Fitting a minibinder to an archaeal ATP-cone protein

The surface this binder covers is a mostly helical patch near the C-terminus of an ATP-cone domain-containing protein from Candidatus Aenigmatarchaeota archaeon. It mixes tyrosine rings and small hydrophobic side chains with longer polar and positively charged ones.

The target sequence is: MMAEKVKKRSGKREKFSRHKLLHSIHHAMHMAGISDIALEERIAGDVMNRLKKKKLVDTEDIRKTVCYALRKDNHHRVCDYYELVWLHAKPVRIKGVIKRDGRKEKFSPEKLFKSVQKTFKLAGTQDGLKLQKAMQDILSIIGKKYKNEYVSAENMKEIVGYVLVKRKLYGVARRYIQYRYM

The starting binder, 67 residues long, is: SDEKKEEFLEILREAKKENPKNAKAIQKLIDYLENVKSDEEFTKAKVLILGGDLPGKSLDKVVKVMD

In silico complex, binder last:
């Protein structure tokens, strides 16, 4: 038995759809260059089994469960692409992030999402649609400007601040900019 | 708009007068804002102002004007 309802970013509730789950996993695998229907079915089955006791799940619970199942099955790269599919964002093909100490690390769309989401929460907003749209713009700028390059953590912060101001999310922007400087 | 730009400038000039220790930094914000010629530059100016070391009272006024 699977979950009955999904709470969308809009706050609306809809019936849980096995087909939508499978399609999103398939899309993430395709982005990773994997074509394996048996794997898609196994991951989807694992996710539905893990959520079966819940009558209502939000889309973030689904994302977390999908990524957990993928990582447990050693498909870490598919998990990164699933984050982009979940956000309805285009693939981000950058080499990685340069930290302030000069170290290079892999780009994590999930890590960036959590940092911006935290700032929305601190600003007192739970607007999932505005958060999604801001993330789409942020990821689009990063992917276009730094295609096949490293982006510094500082340049990423500048892009986030710019997008939040451009989208007139001034309470969020104030907190993001000032928090990162403190 | 030009009306909002002038409101920001008024707030910044008052903040400069009230905060002589930070006057140079605030003047740099004023100079940047006075030379804004495009919507993109104005967006960047807003980011710079939000990231500046303005007193909280002045920053509150600026955020209200942005809305």
């Amino acid at each position: 038995m699977m979950a009955e309802k999904v709470k969308k970013r809009s706050g609306k509730r809809e019936k849980f759809s096995r087909h939508k789950l499978l399609h999103s996993i398939h899309h993430a695998m395709h982005m990773a260059g994997i074509s394996d229907i048996a794997l898609e079915e196994r991951i989807a089955g694992d996710v539905m089994n893990r959520l079966k006791k819940k009558k209502l799940v939000d889309t973030e619970d689904i994302r977390k469960t999908v990524c957990y199942a993928l990582r447990k099955d050693n498909h870490h790269r598919v998990c990164d692409y699933y984050e982009l599919v979940w956000l309805h964002a285009k693939p981000v093909r950058i080499k990685g992030v340069i930290k302030r100490d000069g170290r290079k690390e892999k780009f994590s769309p999930e890590k960036l999402f959590k940092s911006v989401q935290k700032t929305f929460k601190l600003a007192g907003t739970q607007d999932g649609l505005k958060l999604q749209k801001a993330m789409q713009d942020i990821l689009s700028i990063i992917g276009k400007k730094y295609k096949n390059e490293y982006v510094s953590a500082e340049n990423m912060k500048e892009i986030v601040g710019y997008v939040l101001v451009k989208r007139k999310l001034y309470g969020v922007a104030r907190r993001y900019i000032q928090y990162r400087y403190m | 708009s030009d009306e909002k730009k002038e409101e920001f400038l008024e707030i910044l000039r008052e903040a400069k007068k009230e905060n002589p220790k930070n006057a140079k930094a605030i003047q740099k914000l004023i100079d940047y804002l006075e030379n804004v010629k495009s919507d993109e530059e104005f967006t960047k100016a807003k980011v710079l102002i939000l990231g500046g070391d303005l007193p909280g009272k002045s920053l509150d006024k600026v955020v209200k004007v942005m809305d």

Every structure and every gain or loss in binding here is computed, with nothing measured.

At the start, the binder's third helix lays E40, T43, K44, K46, V47 and L50 across target Y162, V165, K166, Y170, R174 and I177. Its fourth helix brings L59 and D60 to target R174, and M66 to target Y170. Each step makes a few changes to the best design so far, the reference, and is compared with it. Changes are always to the binder.

We begin with L29→V in the second helix and D53→N in a loop, where neither old residue has steady contact with the target. Is predicted binding better or worse? Better, and this becomes the reference. The new residues make no steady contact either, so the contacts don't explain the gain.

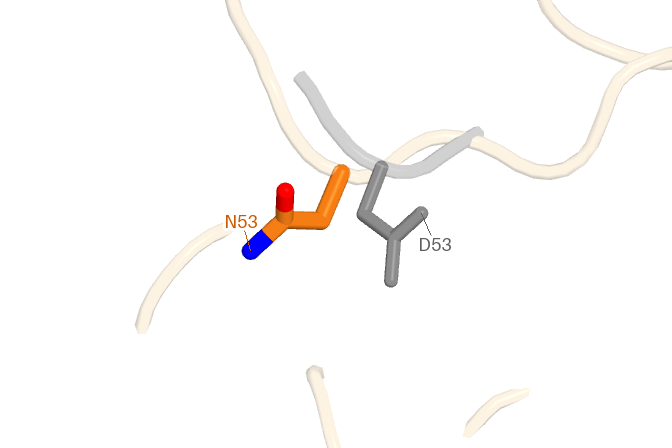
D53→N, with no target residue near enough to draw; in the close-ups, old side chains are gray, new ones orange and target residues blue. These views use one predicted model apiece and draw its polar contacts as dashes; the discussion ignores those that don't recur across predictions.

Next come V47→Y, L50→S, G51→W and M66→Q. V47 rests on target Y162 and V165, L50 on A173, R174 and I177, and M66 on Y170, while G51 grazes I177. Does this favour binding or disfavour it? The prediction strongly disfavours it, and the binder cannot be placed reliably. Two small residues have become bulky and two hydrophobic ones polar, and any of these could spoil the fit.

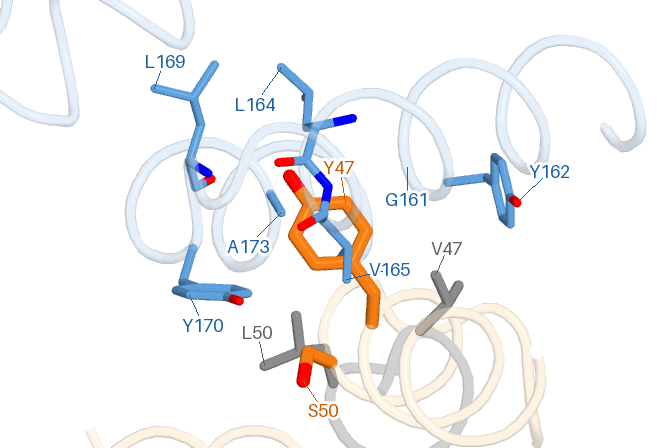
L50→S and V47→Y laid onto the earlier design's pose, near target Y162, V165, Y170 and A173.

E40 and K44 both lean on target Y162, L50 covers A173, R174 and I177, and L59 meets R174. Is binding enhanced by E40→K, K44→M, L50→Y and L59→F? No, it is predicted to be greatly diminished, with no dependable arrangement of the two chains. Two rings may crowd target R174, though the charge changes near Y162 could matter too.

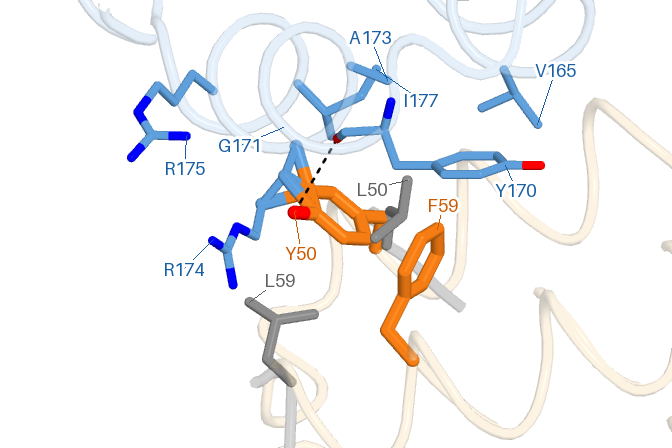
L50→Y and L59→F with target Y170, A173, R174 and I177.

What about E40→M and L50→H, replacing the glutamate on target Y162 and the leucine on A173, R174 and I177? The predicted effect on affinity is strongly negative, and the binder's position is uncertain. Histidine is flatter and more polar than leucine and probably suits that spot poorly, but its effect can't be separated from the loss of E40.

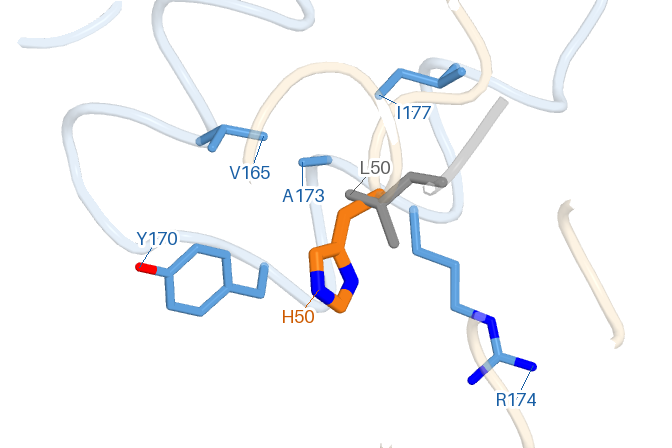
L50→H laid onto the earlier design's pose, beside target A173, R174 and I177.

E40→L and V47→A alter two residues touching target Y162, with V47 also on V165. Does this variant match, exceed or fall short of the reference? Its modelled binding falls far short. L40 still meets Y162, but A47 only brushes V165 and I177. Binder L50 loses A173 and I177, and K46 loses its hydrogen bond to target Y170. Alanine may be too small to fill the space, loosening its neighbours as well.

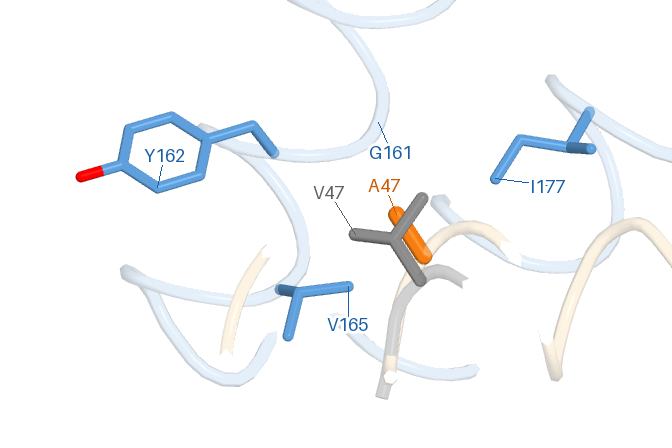
V47→A with target G161, Y162, V165 and I177.

T43 sits against target Y162, V165 and K166, while G52, in a loop, has no steady partner. Do T43→I and G52→V leave binding better or worse? Better, by prediction, and both are carried forward. I43 touches the same residues, and V52 has no steady contact. Trading a hydroxyl for more hydrocarbon plausibly suits a site made of a ring, a valine and a lysine's stem, though V52 could help by stiffening the loop. In this reference, the backbone of L50 also hydrogen-bonds to target Q178.

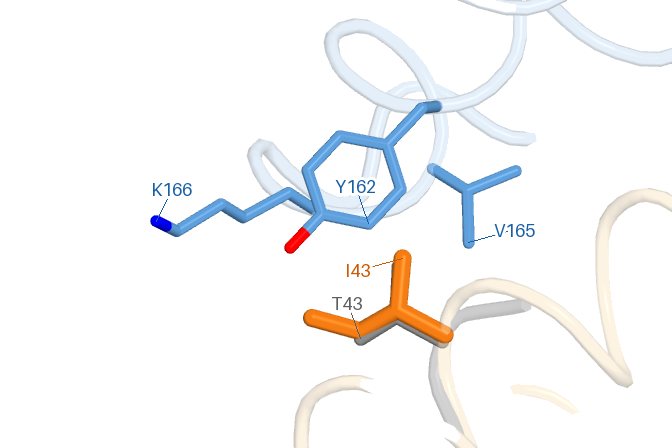
T43→I among target Y162, V165 and K166.

L59 lies along target R174, and the terminal D67 just reaches Y170. Does making them aromatic, with L59→Y and D67→F, favour binding? The calculation disfavours it. Y59 keeps R174 and F67 settles against Y170, but the salt bridge from binder D60 to R174 disappears, as do the K46 hydrogen bond and L50's contact with A173. The rings may find their places at their neighbours' expense.

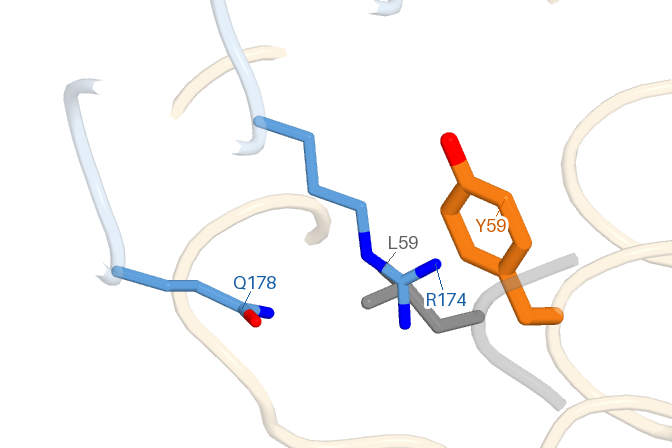
L59→Y beside target R174 and Q178.

Now consider E40→D, L50→V, V52→A and L59→I. E40 touches target Y162, L50 spans A173, R174, I177 and Q178, L59 meets R174, and V52 has no steady contact. Do these conservative changes enhance binding? No, predicted binding drops sharply. D40 hydrogen-bonds to Y162, A52 grazes Q178 and I59 keeps R174, but V50 holds only R174. Binder I43 loses V165, and the K46 hydrogen bond and D60 salt bridge go too. Valine probably lacks the reach that position 50 needs.

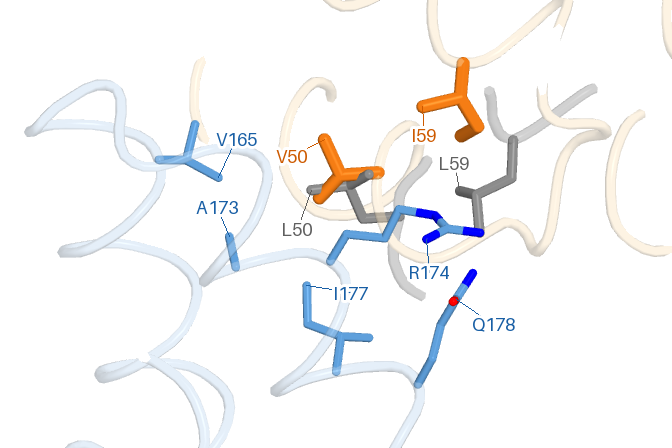
L50→V and L59→I with target A173, R174, I177 and Q178.

E40→K, I43→V, V47→P and L50→Q run along the third helix, whose old residues cover the target from Y162 and V165 across to I177 and Q178. Is the effect on affinity positive, negative or null? Strongly negative in the model, which finds no trustworthy placement. Proline tends to break a helix and glutamine puts a polar group on a hydrophobic surface, so there are several plausible causes.

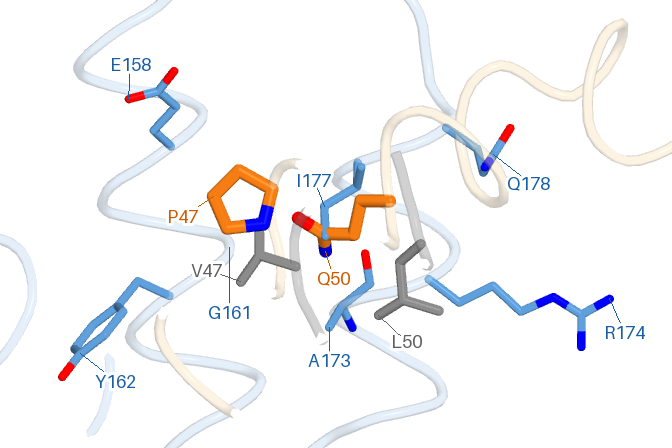
L50→Q and V47→P laid onto the earlier design's pose, near target Y162, A173, R174 and I177.

I43 nestles among target Y162, V165 and K166, and L50 against A173, R174 and I177. With I43→D and L50→K, does binding hold, rise or fall short? It is expected to fall far short, and no convincing complex forms in the model. Burying charges at these largely nonpolar sites is probably costly, and K50 would also sit near the like charge of target R174.

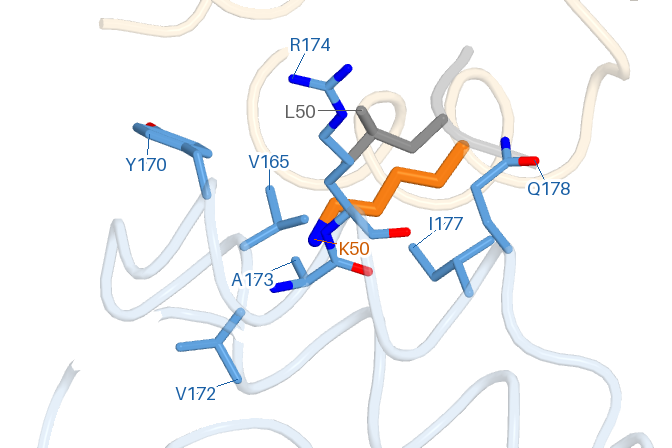
L50→K laid onto the earlier design's pose, near target A173, R174, I177 and Q178.

Take I43→P, L50→Y, L59→D and V63→I. I43 covers the target's Y162 end of the patch and L50 its I177 end, L59 meets R174, and V63 lightly touches Y170 and R174. Better or worse? Predicted binding is far worse, with the docking left unresolved. Aspartate might pair with an arginine, but a proline in the contact helix and a ring at 50 could easily outweigh that.

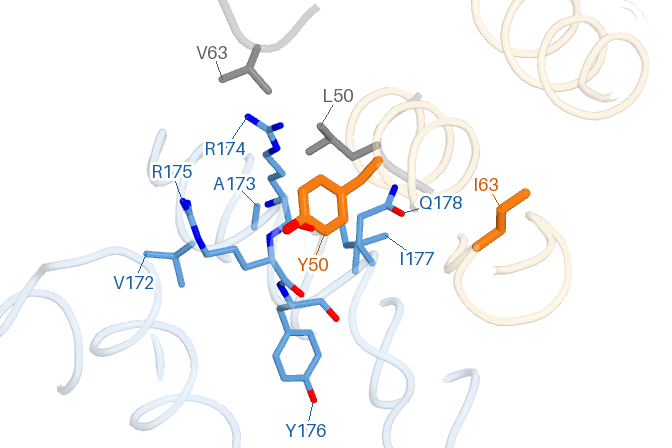
L50→Y and V63→I laid onto the earlier design's pose, near target A173, R174, I177 and Q178.

V47 now rests on target V165, D60 forms its salt bridge with R174, M66 lies on Y170 and D67 skims the same ring. Do V47→L, D60→P, M66→W and D67→V favour binding? They are predicted to disfavour it heavily, and the binder has no well-defined seat. Proline may distort the fourth helix, or the larger residues at 47 and 66 may not fit.

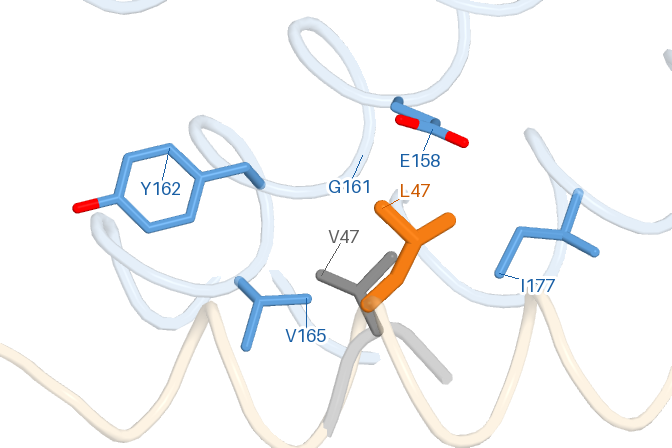
V47→L with target G161, Y162, V165 and I177.

N22→Q and K24→E change second-helix residues with no steady target contact. They come with V63→I and M66→F, where V63 grazes target Y170 and R174 and M66 lies on Y170. Is binding enhanced? Yes, the prediction improves, and all four join the reference. Q22 and E24 stay clear of the target, I63 brushes Y170, and F66 sits against it. Binder V47 gains I177, the backbone of V52 hydrogen-bonds to Q178, and D67 hydrogen-bonds to Y170. Ring-against-ring contact at 66 is a plausible contributor, though it isn't isolated. The K46 hydrogen bond, the D60 salt bridge and L50's contact with A173 all vanish, so they appear dispensable and may not explain the earlier setbacks.

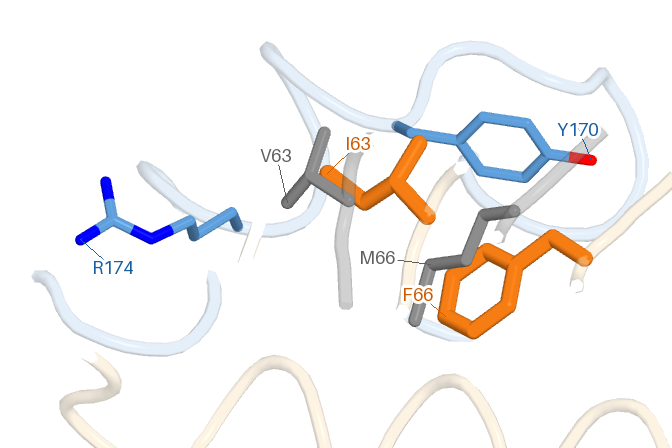
M66→F and V63→I with target Y170 and R174.

What is the effect of V36→E, E40→K, I43→F and F66→L? V36 is a loop residue without steady contact, E40 touches target Y162, I43 meets Y162, V165 and K166, and F66 meets Y170. The computed effect on affinity is strongly negative, and the binding mode is unclear. Phenylalanine may be too bulky at 43, K40 brings positive charge toward target K166, and L66 gives up the ring, so no single cause stands out.

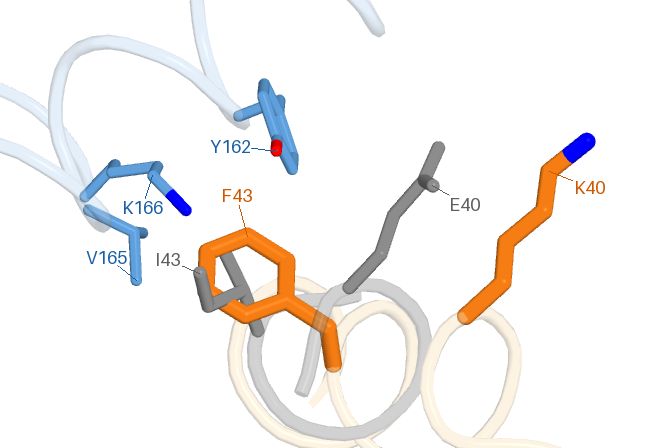
I43→F and E40→K beside target Y162, V165 and K166.

K46 leans on target V165, and L50 on R174 and I177, with its backbone bonded to Q178. Do K46→R and L50→F retain the reference's binding, exceed it or fall short? They fall far short in the prediction. R46 keeps V165, and F50 keeps leucine's partners while adding V165 and Y170. However, the hydrogen bonds from binder V52 and D67 are lost. The larger ring may wedge the surfaces out of register, and touching more of the target need not mean fitting it better.

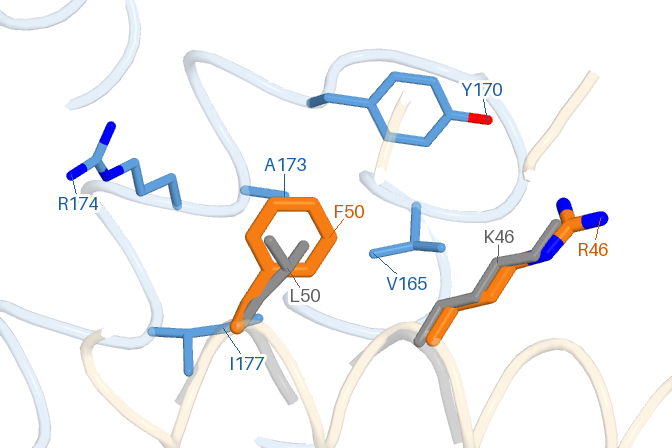
L50→F and K46→R with target V165, Y170, R174 and I177.

E40 lies on target Y162 and F66 on Y170. Do E40→Y and F66→M, which restores the original methionine, leave binding better or worse? Worse, as modelled. Y40 stays on Y162, and M66 touches Y170 and adds a backbone hydrogen bond to it. Binder K44 gains Y162 and N53 gains Q178, but the V52 and D67 hydrogen bonds again disappear. This fits a preference for phenylalanine at 66, although Y40 may share the blame.

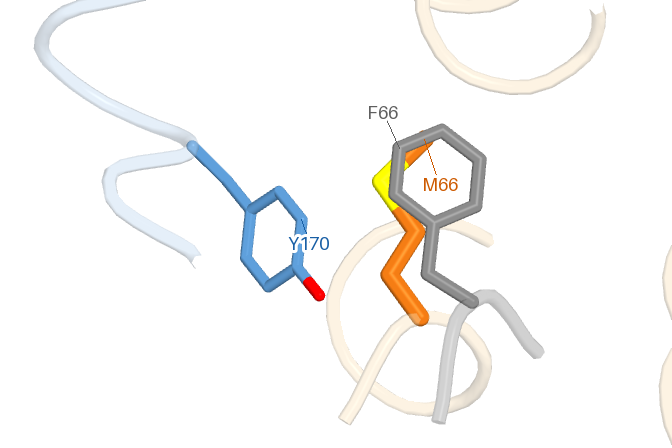
F66→M beside target Y170.

The best design overall carries N22→Q, K24→E, L29→V, T43→I, G52→V, D53→N, V63→I and M66→F. It is predicted to bind far better than the start, with a confidently modelled interface.

Its sequence is: SDEKKEEFLEILREAKKENPKQAEAIQKVIDYLENVKSDEEFIKAKVLILGVNLPGKSLDKVIKVFD

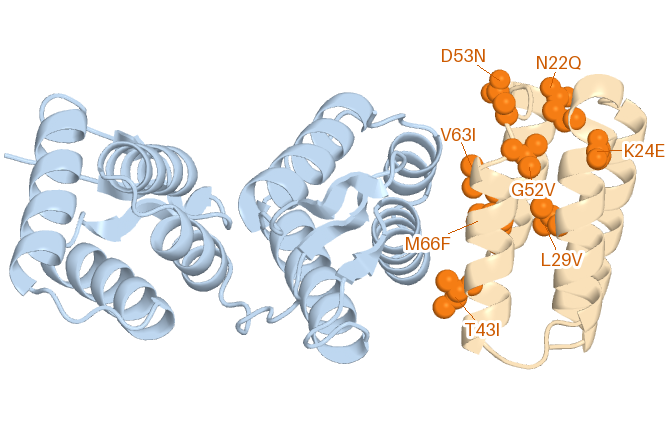
The whole final complex, with the target pale blue, the binder pale orange and side chains that differ from the start as orange spheres.

For this target, the predictions favour a hydrophobic stripe of carefully sized side chains on the binder's third helix: isoleucine at 43 against target Y162, V165 and K166, valine at 47 against V165 and I177, and leucine at 50 against R174 and I177. Every variant replacing that leucine or valine fares far worse, though always alongside other changes. With the same caveat, the predictions favour keeping E40 on target Y162 and L59 on R174, while K46 adds cover for V165.

At the edges, they favour phenylalanine at 66 and a hydrogen-bonding aspartate at 67 against target Y170, along with backbone hydrogen bonds from binder positions 50 and 52 to Q178. They argue against prolines in the contact helices, charged or polar side chains in the hydrophobic stripe, smaller residues at 47 or 50, and aromatic rings at 43, 47, 50 or 59.